Target, phosphoglycerate kinase from Tsukamurella (possibly one domain of it): MDTLILLRHGKSAYPDKVKDHDRPLAQRGIRQAGLAGKAIRRYGHVVDLVLCSTAERARATLEQAAVDAPVRFVPKLYGATGEQILKIVDAERGDAATVLVVGHDPGLAEAAQILDPTFTFAKFPTSAFAVVEDGHAELHIPR
Starting design, a 71-residue minibinder and the first baseline: MMSAAELKREIAEALEEARRLIAERRARGEKVSRLERRARRIERAVRIVGDDIEPLEYILRKARRLVRSLQ

Folding the sequences together gives this model.
């Protein structure tokens, strides 16, 4: 694996009587997710494998990002720590050169910081993504 | 402020330097396959982004990091 992309889900909605796992994206979150997908492509990344949390907001983010790659939905990504995220990536990646993870804070920020100790963001904005290559993490905020 | 053409020239120069330094490591018997993949990944990214300034600036930072890691 040469590149790990860590994408936080888009802005969530809070409808009545919906469990956290099943909370949908807000309208802003739908637009943010589309912009994140465009930015991933704009910066020249070709994704070989997606690992996506089973949470509705993560699945909807992936759908709106329109990433053209095989997808594995991984229940353990919901609420995963940074270490757990990296273990899941190691177990699932096979020979994939570029892996996209769609997940949650603080686990994504923790994973980036484990791989690059100089990475100082404690949390991602919604639909932001970090690109981690060769021990260097860089955060992208879609506009 | 750099143009796309100037950015591409700077990236090409950094890659040329990186390849020279990689060749020296190979001549010393060091394993270089990961470094060679980094260089190829940068070249592919330039082709994908075309003349887009912000992505080219991002790629130039990656190319310069590769050179620094070899020095």
């Amino acid at each position: 694996m040469d590149t790990l992309i860590l994408l936080r889900h888009g802005k969530s909605a809070y409808p009545d009587k919906v469990k956290d796992h099943d909370r949908p994206l807000a309208q802003r979150g739908i637009r943010q997710a589309g912009l994140a997908g465009k930015a991933i492509r704009r910066y020249g990344h070709v994704v070989d494998l997606v690992l996506c949390s089973t949470a509705e907001r993560a699945r909807a983010t992936l759908e709106q990002a329109a990433v053209d790659a095989p997808v594995r939905f991984v229940p353990k990504l919901y609420g995963a720590t940074g270490e757990q995220i990296l273990k899941i990536v190691d177990a699932e990646r096979g020979d994939a050169a570029t892996v996209l993870v769609v997940g949650h804070d603080p686990g994504l920020a923790e994973a980036a910081q484990i791989l690059d100790p100089t990475f100082t963001f404690a949390k991602f904005p919604t639909s932001a993504f970090a690109v981690v290559e060769d021990g260097h993490a860089e955060l992208h905020i879609p506009r | 402020m750099m143009s796309a053409a100037e950015l591409k020239r700077e990236i090409a120069e950094a890659l040329e330097e990186a390849r020279r330094l990689i060749a020296e490591r190979r001549a010393r018997g060091e394993k270089v396959s990961r470094l060679e993949r980094r260089a190829r990944r940068i070249e592919r990214a330039v082709r994908i982004v075309g003349d887009d300034i912000e992505p080219l600036e991002y790629i130039l930072r990656k190319a310069r990091r590769l050179v620094r890691s070899l020095q």

The structures are computed models, and every reported effect on binding comes from a computational interface score, not from an experiment.

## Mutant 1: Arg41→Lys + Asp52→Glu + Glu54→Trp

In the baseline, Arg41 on binder helix 2 touched target Asp2 and formed salt bridges with target Glu133 and Asp134. Asp52, in the loop between helices 2 and 3, and Glu54, at the start of helix 3, both paired with target Arg42. The combination was strongly disfavored by the calculation, so the baseline stayed unchanged. The model did not place the new side chains reliably, so no contacts can be read from it. Tryptophan cannot replace the negative charge of Glu54, which may have contributed, but the three changes were not separated.

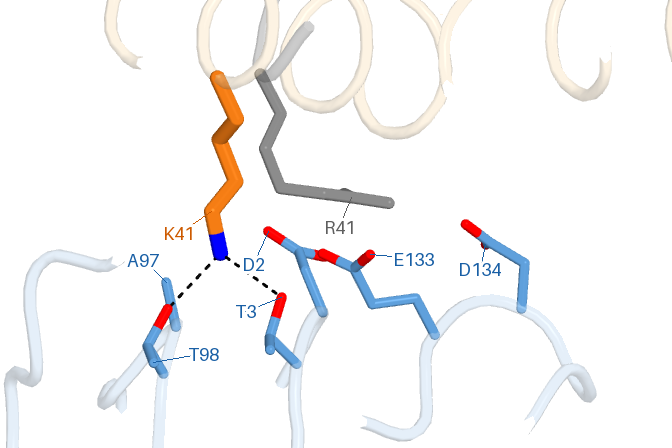
Arg41→Lys, with the old side chain in gray, the new one in orange and target residues Asp2, Thr3, Ala97, Thr98, Glu133 and Asp134 in blue. In every panel, a dashed line is a polar contact in that particular model; a bond that most other predictions lack is treated as absent in the text.

## Mutant 2: Arg37→Phe + Arg41→Lys + Lys62→Ala

Arg37 on helix 2 formed a salt bridge with target Asp2, Arg41 engaged Asp2, Glu133 and Asp134, and Lys62 on helix 3 paired with Glu133. Together the changes were predicted to impair binding, and the baseline was kept. The binder settled in a different pose. Phe37 now lay against target Met1, while Lys41 kept a salt bridge with Glu133 and gained hydrogen bonds to Thr3, Thr98 and the backbone of Met1. Ala62 made only slight contact with Val46. The loss of positive charge at 37 and 62, opposite acidic residues, probably outweighed the gains.

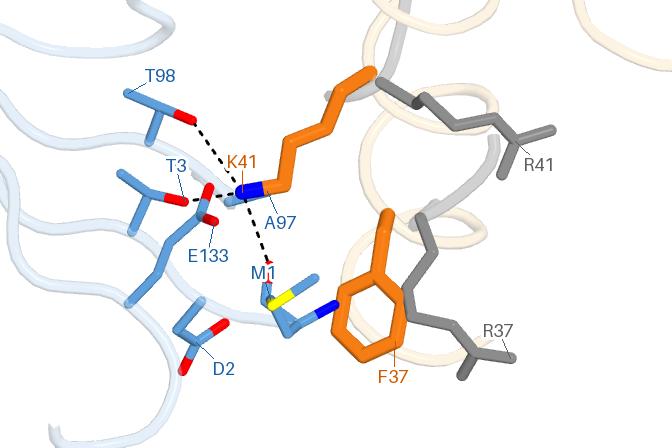
Arg41→Lys and Arg37→Phe, with the old binder laid onto the new pose, near target residues Met1, Asp2, Thr3, Ala97, Thr98 and Glu133.

## Mutant 3: Asp52→Ser + Glu54→Asp + Arg61→His

Asp52 and Glu54 both formed salt bridges with target Arg42, and Arg61 on helix 3 formed one with target Glu138. Predicted affinity fell by a wide margin, leaving the baseline in place. Neither Ser52 nor His61 held a lasting contact with the target, and the shorter Asp54 only grazed Arg42 and Tyr43. The likely reason is the loss of charge pairing at both ends of this patch, though the share of each change is unknown.

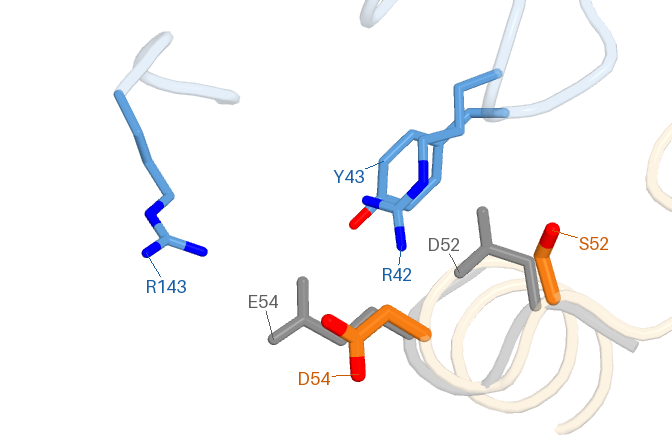
Glu54→Asp and Asp52→Ser, beside target residues Arg42, Tyr43 and Arg143.

## Mutant 4: Arg34→Pro + Arg38→Tyr + Arg61→His

Arg34 and Arg38, both on helix 2, formed salt bridges with target Asp134, and Arg61 did the same with Glu138. This mutant was expected to hurt binding badly, and none of its changes was carried forward. Tyr38 found a hydrogen bond and contact with Glu133, but Pro34 had no stable partner and His61 made only weak contact with Glu138. Asp52, though unaltered, lost its contact with Arg42. Replacing three arginines that faced acidic residues plausibly explains much of the fall.

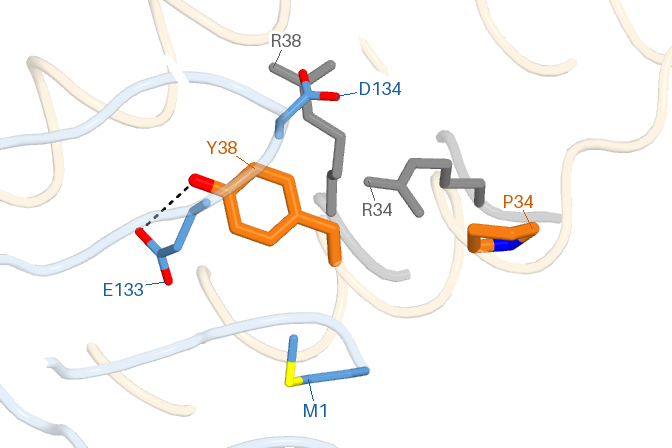
Arg38→Tyr and Arg34→Pro, near target residues Met1, Glu133 and Asp134.

## Mutant 5: Ala45→Gly

Ala45, on helix 2, made only marginal contact with target Gly44. This single change was favored by the calculation, and Gly45 became part of the baseline. The new residue had no steady contact with the target at all, so the contacts do not explain the gain. Glycine is the smallest residue, and less bulk here may have helped, but that is only a guess.

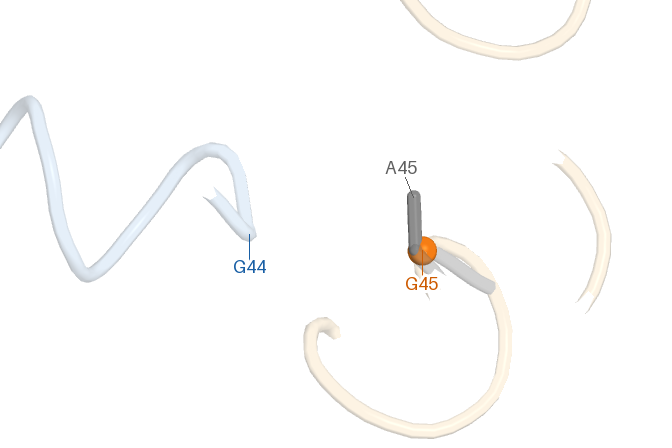
Ala45→Gly, opposite target residue Gly44.

## Mutant 6: Arg38→Asn + Ile48→Gln + Arg65→Asn

Arg38 formed a salt bridge with target Asp134, Ile48 on helix 2 rested against Gly44, and Arg65 on helix 3 made a hydrogen bond to His136. The calculation disfavored the trio heavily, and the baseline did not move. The three new side chains were not modelled dependably, so their contacts are unknown. Two positive charges and one nonpolar side chain were replaced by neutral polar groups, a plausible but unseparated cause.

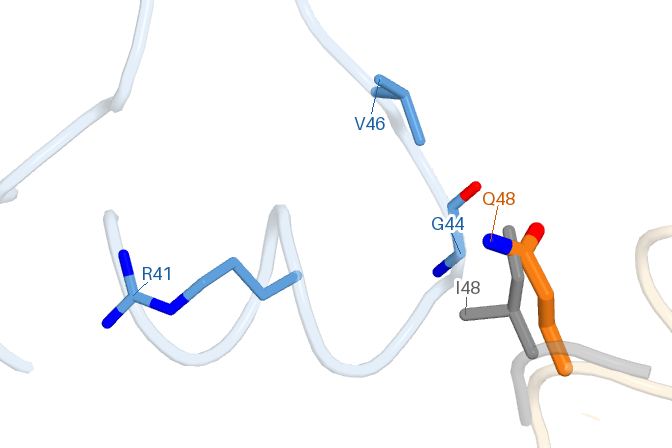
Ile48→Gln, near target residues Arg41, Gly44 and Val46.

## Mutant 7: Asp52→Arg

Asp52, in the loop, sat against target Arg42 and formed a salt bridge with it. Reversing its charge was predicted to impair binding, and Asp52 was retained. Arg52 still touched Arg42, but now as one positive charge beside another, and neighboring Glu54 lost its own salt bridge with Arg42. Because this was a lone change, charge repulsion is a reasonable inference.

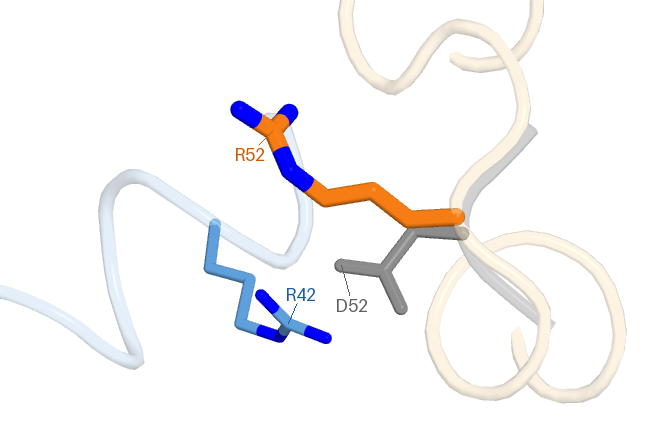
Asp52→Arg, beside target residue Arg42.

## Mutant 8: Arg37→Asn + Val49→Ile + Ile53→Leu

Arg37 paired with target Asp2, Val49 on helix 2 leaned on target Tyr43, and Ile53, at the start of helix 3, had no steady target contact. Predicted affinity fell, and the baseline held. Asn37 kept a hydrogen bond to Asp2 but not the salt bridge, Ile49 still met Tyr43, and Leu53 remained without a partner. The loss of charge at 37 is the clearest visible difference, although the other two changes cannot be excluded.

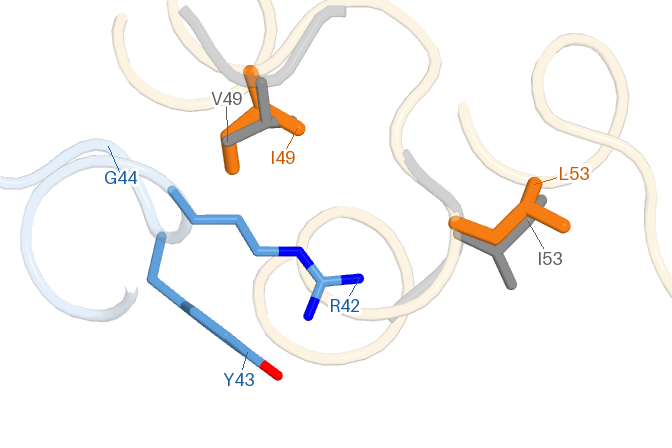
Val49→Ile and Ile53→Leu, near target residues Arg42, Tyr43 and Gly44.

## Mutant 9: Arg41→Asn + Arg44→Met + Lys62→Arg

Arg41 touched Asp2 and formed salt bridges with Asp2, Glu133 and Asp134. Arg44, on helix 2, had no steady contact in the current baseline, and Lys62 paired with Glu133. The set was predicted to improve binding, and all three changes entered the baseline.

The pose shifted. Asn41 made hydrogen bonds to Asp48 and the backbone of Val46, Met44 covered Val46, and Arg62 kept the salt bridge with Glu133 while also touching His45. Ser33 gained a hydrogen bond to Asp95, and Arg34 now paired with Asp2. In exchange, Arg37 lost its bridge to Asp2, Arg38 its contact with Asp134 and Ile48 its contact with Gly44. The new contacts may together repay those losses, but no single change can be credited.

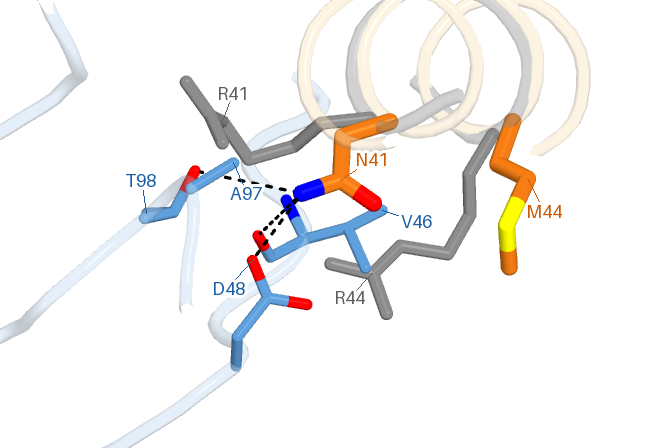
Arg41→Asn and Arg44→Met, with the old binder laid onto the new pose, near target residues Val46, Asp48, Ala97 and Thr98.

## Mutant 10: Arg34→Lys + Arg37→Phe + Arg65→Gln

In the shifted pose, Arg34 formed a salt bridge with Asp2, a hydrogen bond to the backbone of Gly94 and contacts with Arg93, Asp95 and Ala96, despite the like charge of Arg93. Arg37 paired with Asp48, and Arg65 with Glu133. The calculation disfavored this mutant by a large margin, so the arginines stayed. Lys34 kept the bridge to Asp2 but lost the contacts around Gly94, Phe37 moved onto Asp95 and Ala97, and Gln65 had little more than a brush with Asp134. Two lost salt bridges offer a likely joint explanation.

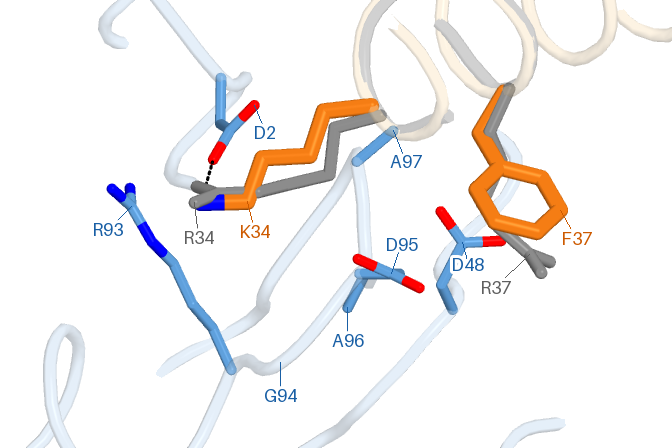
Arg34→Lys and Arg37→Phe, near target residues Asp2, Asp48, Arg93, Gly94, Asp95, Ala96 and Ala97.

## Mutant 11: Asn41→Ala + Arg61→His + Arg62→Phe

Asn41 made hydrogen bonds to Asp48 and the Val46 backbone, Arg61 paired with Glu138, and Arg62 paired with Glu133 while touching His45. Binding was predicted to be greatly impaired, and the baseline was unaltered. The new side chains had no trustworthy placement. Alanine cannot make the side-chain hydrogen bonds of asparagine, and phenylalanine carries no charge for Glu133; either loss, or both, could matter.

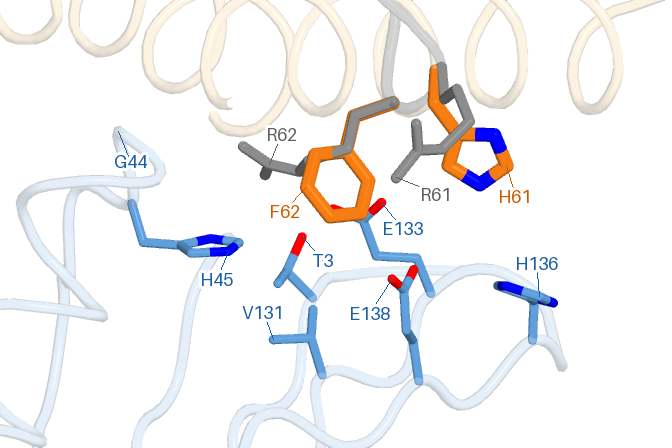
Arg62→Phe and Arg61→His, with the variant laid onto the earlier design's pose, near target residues Thr3, Gly44, His45, Val131, Glu133, His136 and Glu138.

## Mutant 12: Asp52→Glu

In the current baseline, Asp52 made only light contact with target Arg42. Lengthening it left the predicted affinity essentially unchanged, and Asp52 was kept. Glu52 did form a salt bridge with Arg42, yet the score hardly responded. Both residues are acidic, so the change preserved the charge that suits Arg42.

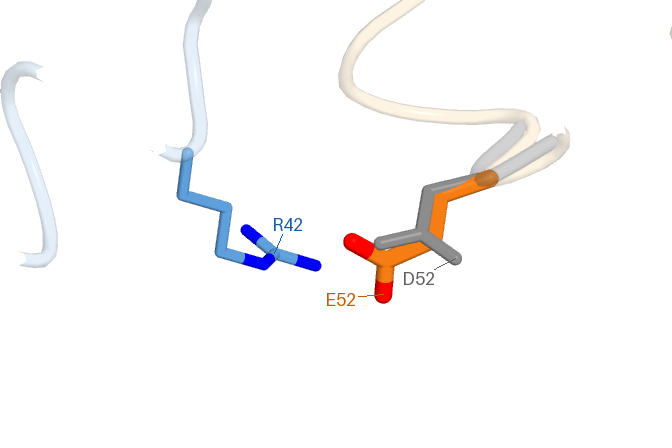
Asp52→Glu, beside target residue Arg42.

## Mutant 13: Ser33→Arg

Ser33, near the start of helix 2, made a hydrogen bond to target Asp95. The calculation was indifferent to this change, and serine remained. Arg33 touched Asp95 and formed a salt bridge with it. The opposite charges match, but exchanging one polar interaction for another apparently brought no net gain.

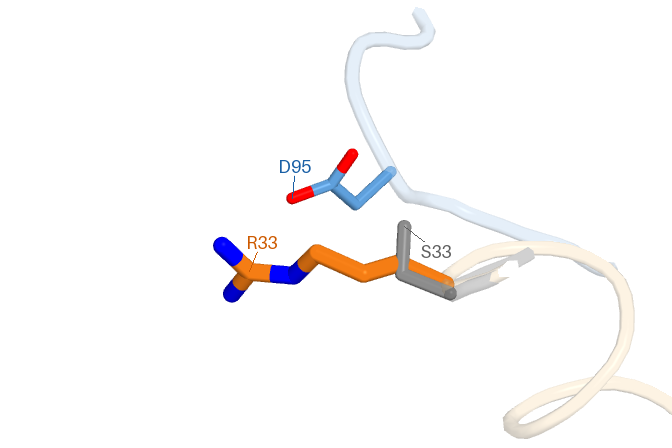
Ser33→Arg, beside target residue Asp95.

## Mutant 14: Ser33→Val + Val49→Ile + Leu66→Trp

Ser33 held its hydrogen bond to Asp95, Val49 lay against Tyr43, and Leu66 on helix 3 had no steady target contact. Together these changes were expected to help binding, and all three joined the baseline. Val33 still touched Asp95, Ile49 reached Gly44 as well as Tyr43, and Trp66 made faint contact with Met1 and Asp134. Elsewhere, Arg38 gained a salt bridge with Glu133 and Ser69 a contact with Asp134, while Arg65 lost its contact with Glu133. Greater nonpolar contact from the larger Ile49 is one possible contributor, not an isolated cause.

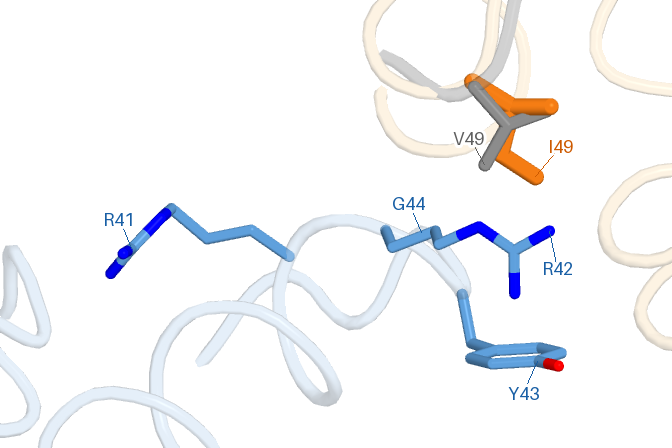
Val49→Ile, near target residues Arg41, Arg42, Tyr43 and Gly44.

## Mutant 15: Tyr58→Phe

Tyr58, on helix 3, touched target Tyr43, His45 and His140 and made a hydrogen bond to His45. Removing its hydroxyl caused a large drop in predicted affinity, so tyrosine was retained. Phe58 still touched Tyr43 and His140, and added Val131 and Glu138, but the hydrogen bond was gone. Contacts of Val33 and Arg34 were also lost, even as Arg38, Ile48 and Arg65 gained some. The missing hydroxyl is the likely origin, since nothing else was altered.

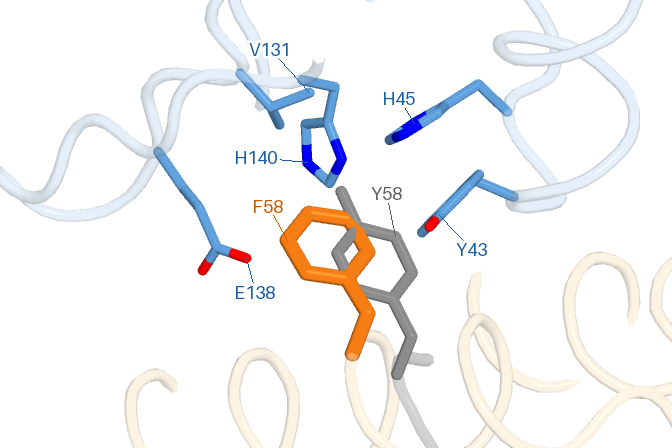
Tyr58→Phe, near target residues Tyr43, His45, Val131, Glu138 and His140.

## Mutant 16: Arg62→Ile

Arg62 touched His45 and formed a salt bridge with Glu133. This lone change was strongly disfavored by the calculation, and Arg62 stayed. The model gave no dependable position for Ile62, so its contacts cannot be described. Isoleucine has no charge to offer Glu133, which probably accounts for at least part of the loss.

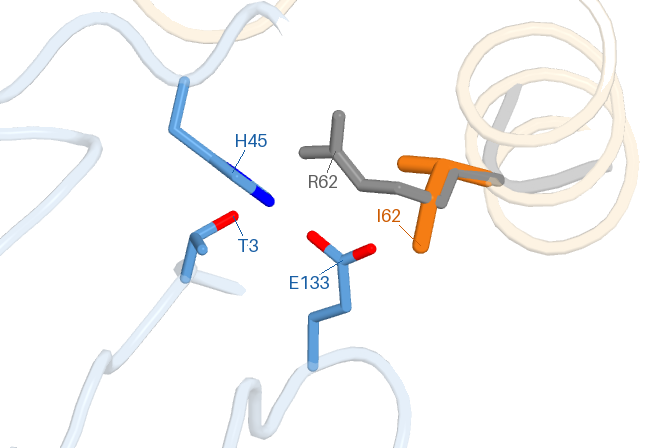
Arg62→Ile, with the variant laid onto the earlier design's pose, near target residues Thr3, His45 and Glu133.

## Final design

The best design was the baseline after mutant 14. It combined Ser33→Val, Arg41→Asn, Arg44→Met, Ala45→Gly, Val49→Ile, Lys62→Arg and Leu66→Trp, and its predicted affinity was far above that of the starting design.

Final design: MMSAAELKREIAEALEEARRLIAERRARGEKVVRLERRARNIEMGVRIIGDDIEPLEYILRRARRWVRSLQ

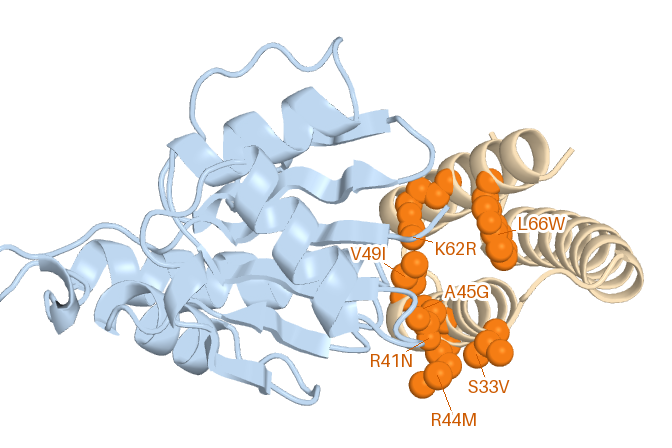
The whole final complex, with the target in pale blue, the binder in pale orange and the side chains that differ from the start as orange spheres.

## What this target favors in a binder

The predictions favor a binder whose charges complement the target's. Arginine at 62, facing Glu133, has the firmest support, because isoleucine alone was very costly there. Arginines at 34, 37, 38, 61 and 65 also face acidic residues in the final model. Every mutant that replaced any of them scored worse, but always alongside other changes, so their individual worth is unproven.

Near target Arg42, position 52 should stay acidic: aspartate and glutamate scored alike, while arginine hurt. Glu54 belongs to the same patch, though its replacements were tested only in combinations.

Tyrosine at 58 appears to need both its ring and its hydroxyl. Asparagine at 41, methionine at 44, valine at 33 and isoleucine at 49 fit the final model, but each arrived in a group. Isoleucine at 49 also appeared in a mutant that scored worse, so its benefit depends on context or is small. Glycine at 45 helped on its own, for reasons the contacts do not reveal.

The predictions advise against placing positive charge beside Arg42, removing positive charge opposite Glu133, or trimming the polar group from Tyr58. They also caution that an added salt bridge is no guarantee of improvement, as positions 33 and 52 both showed.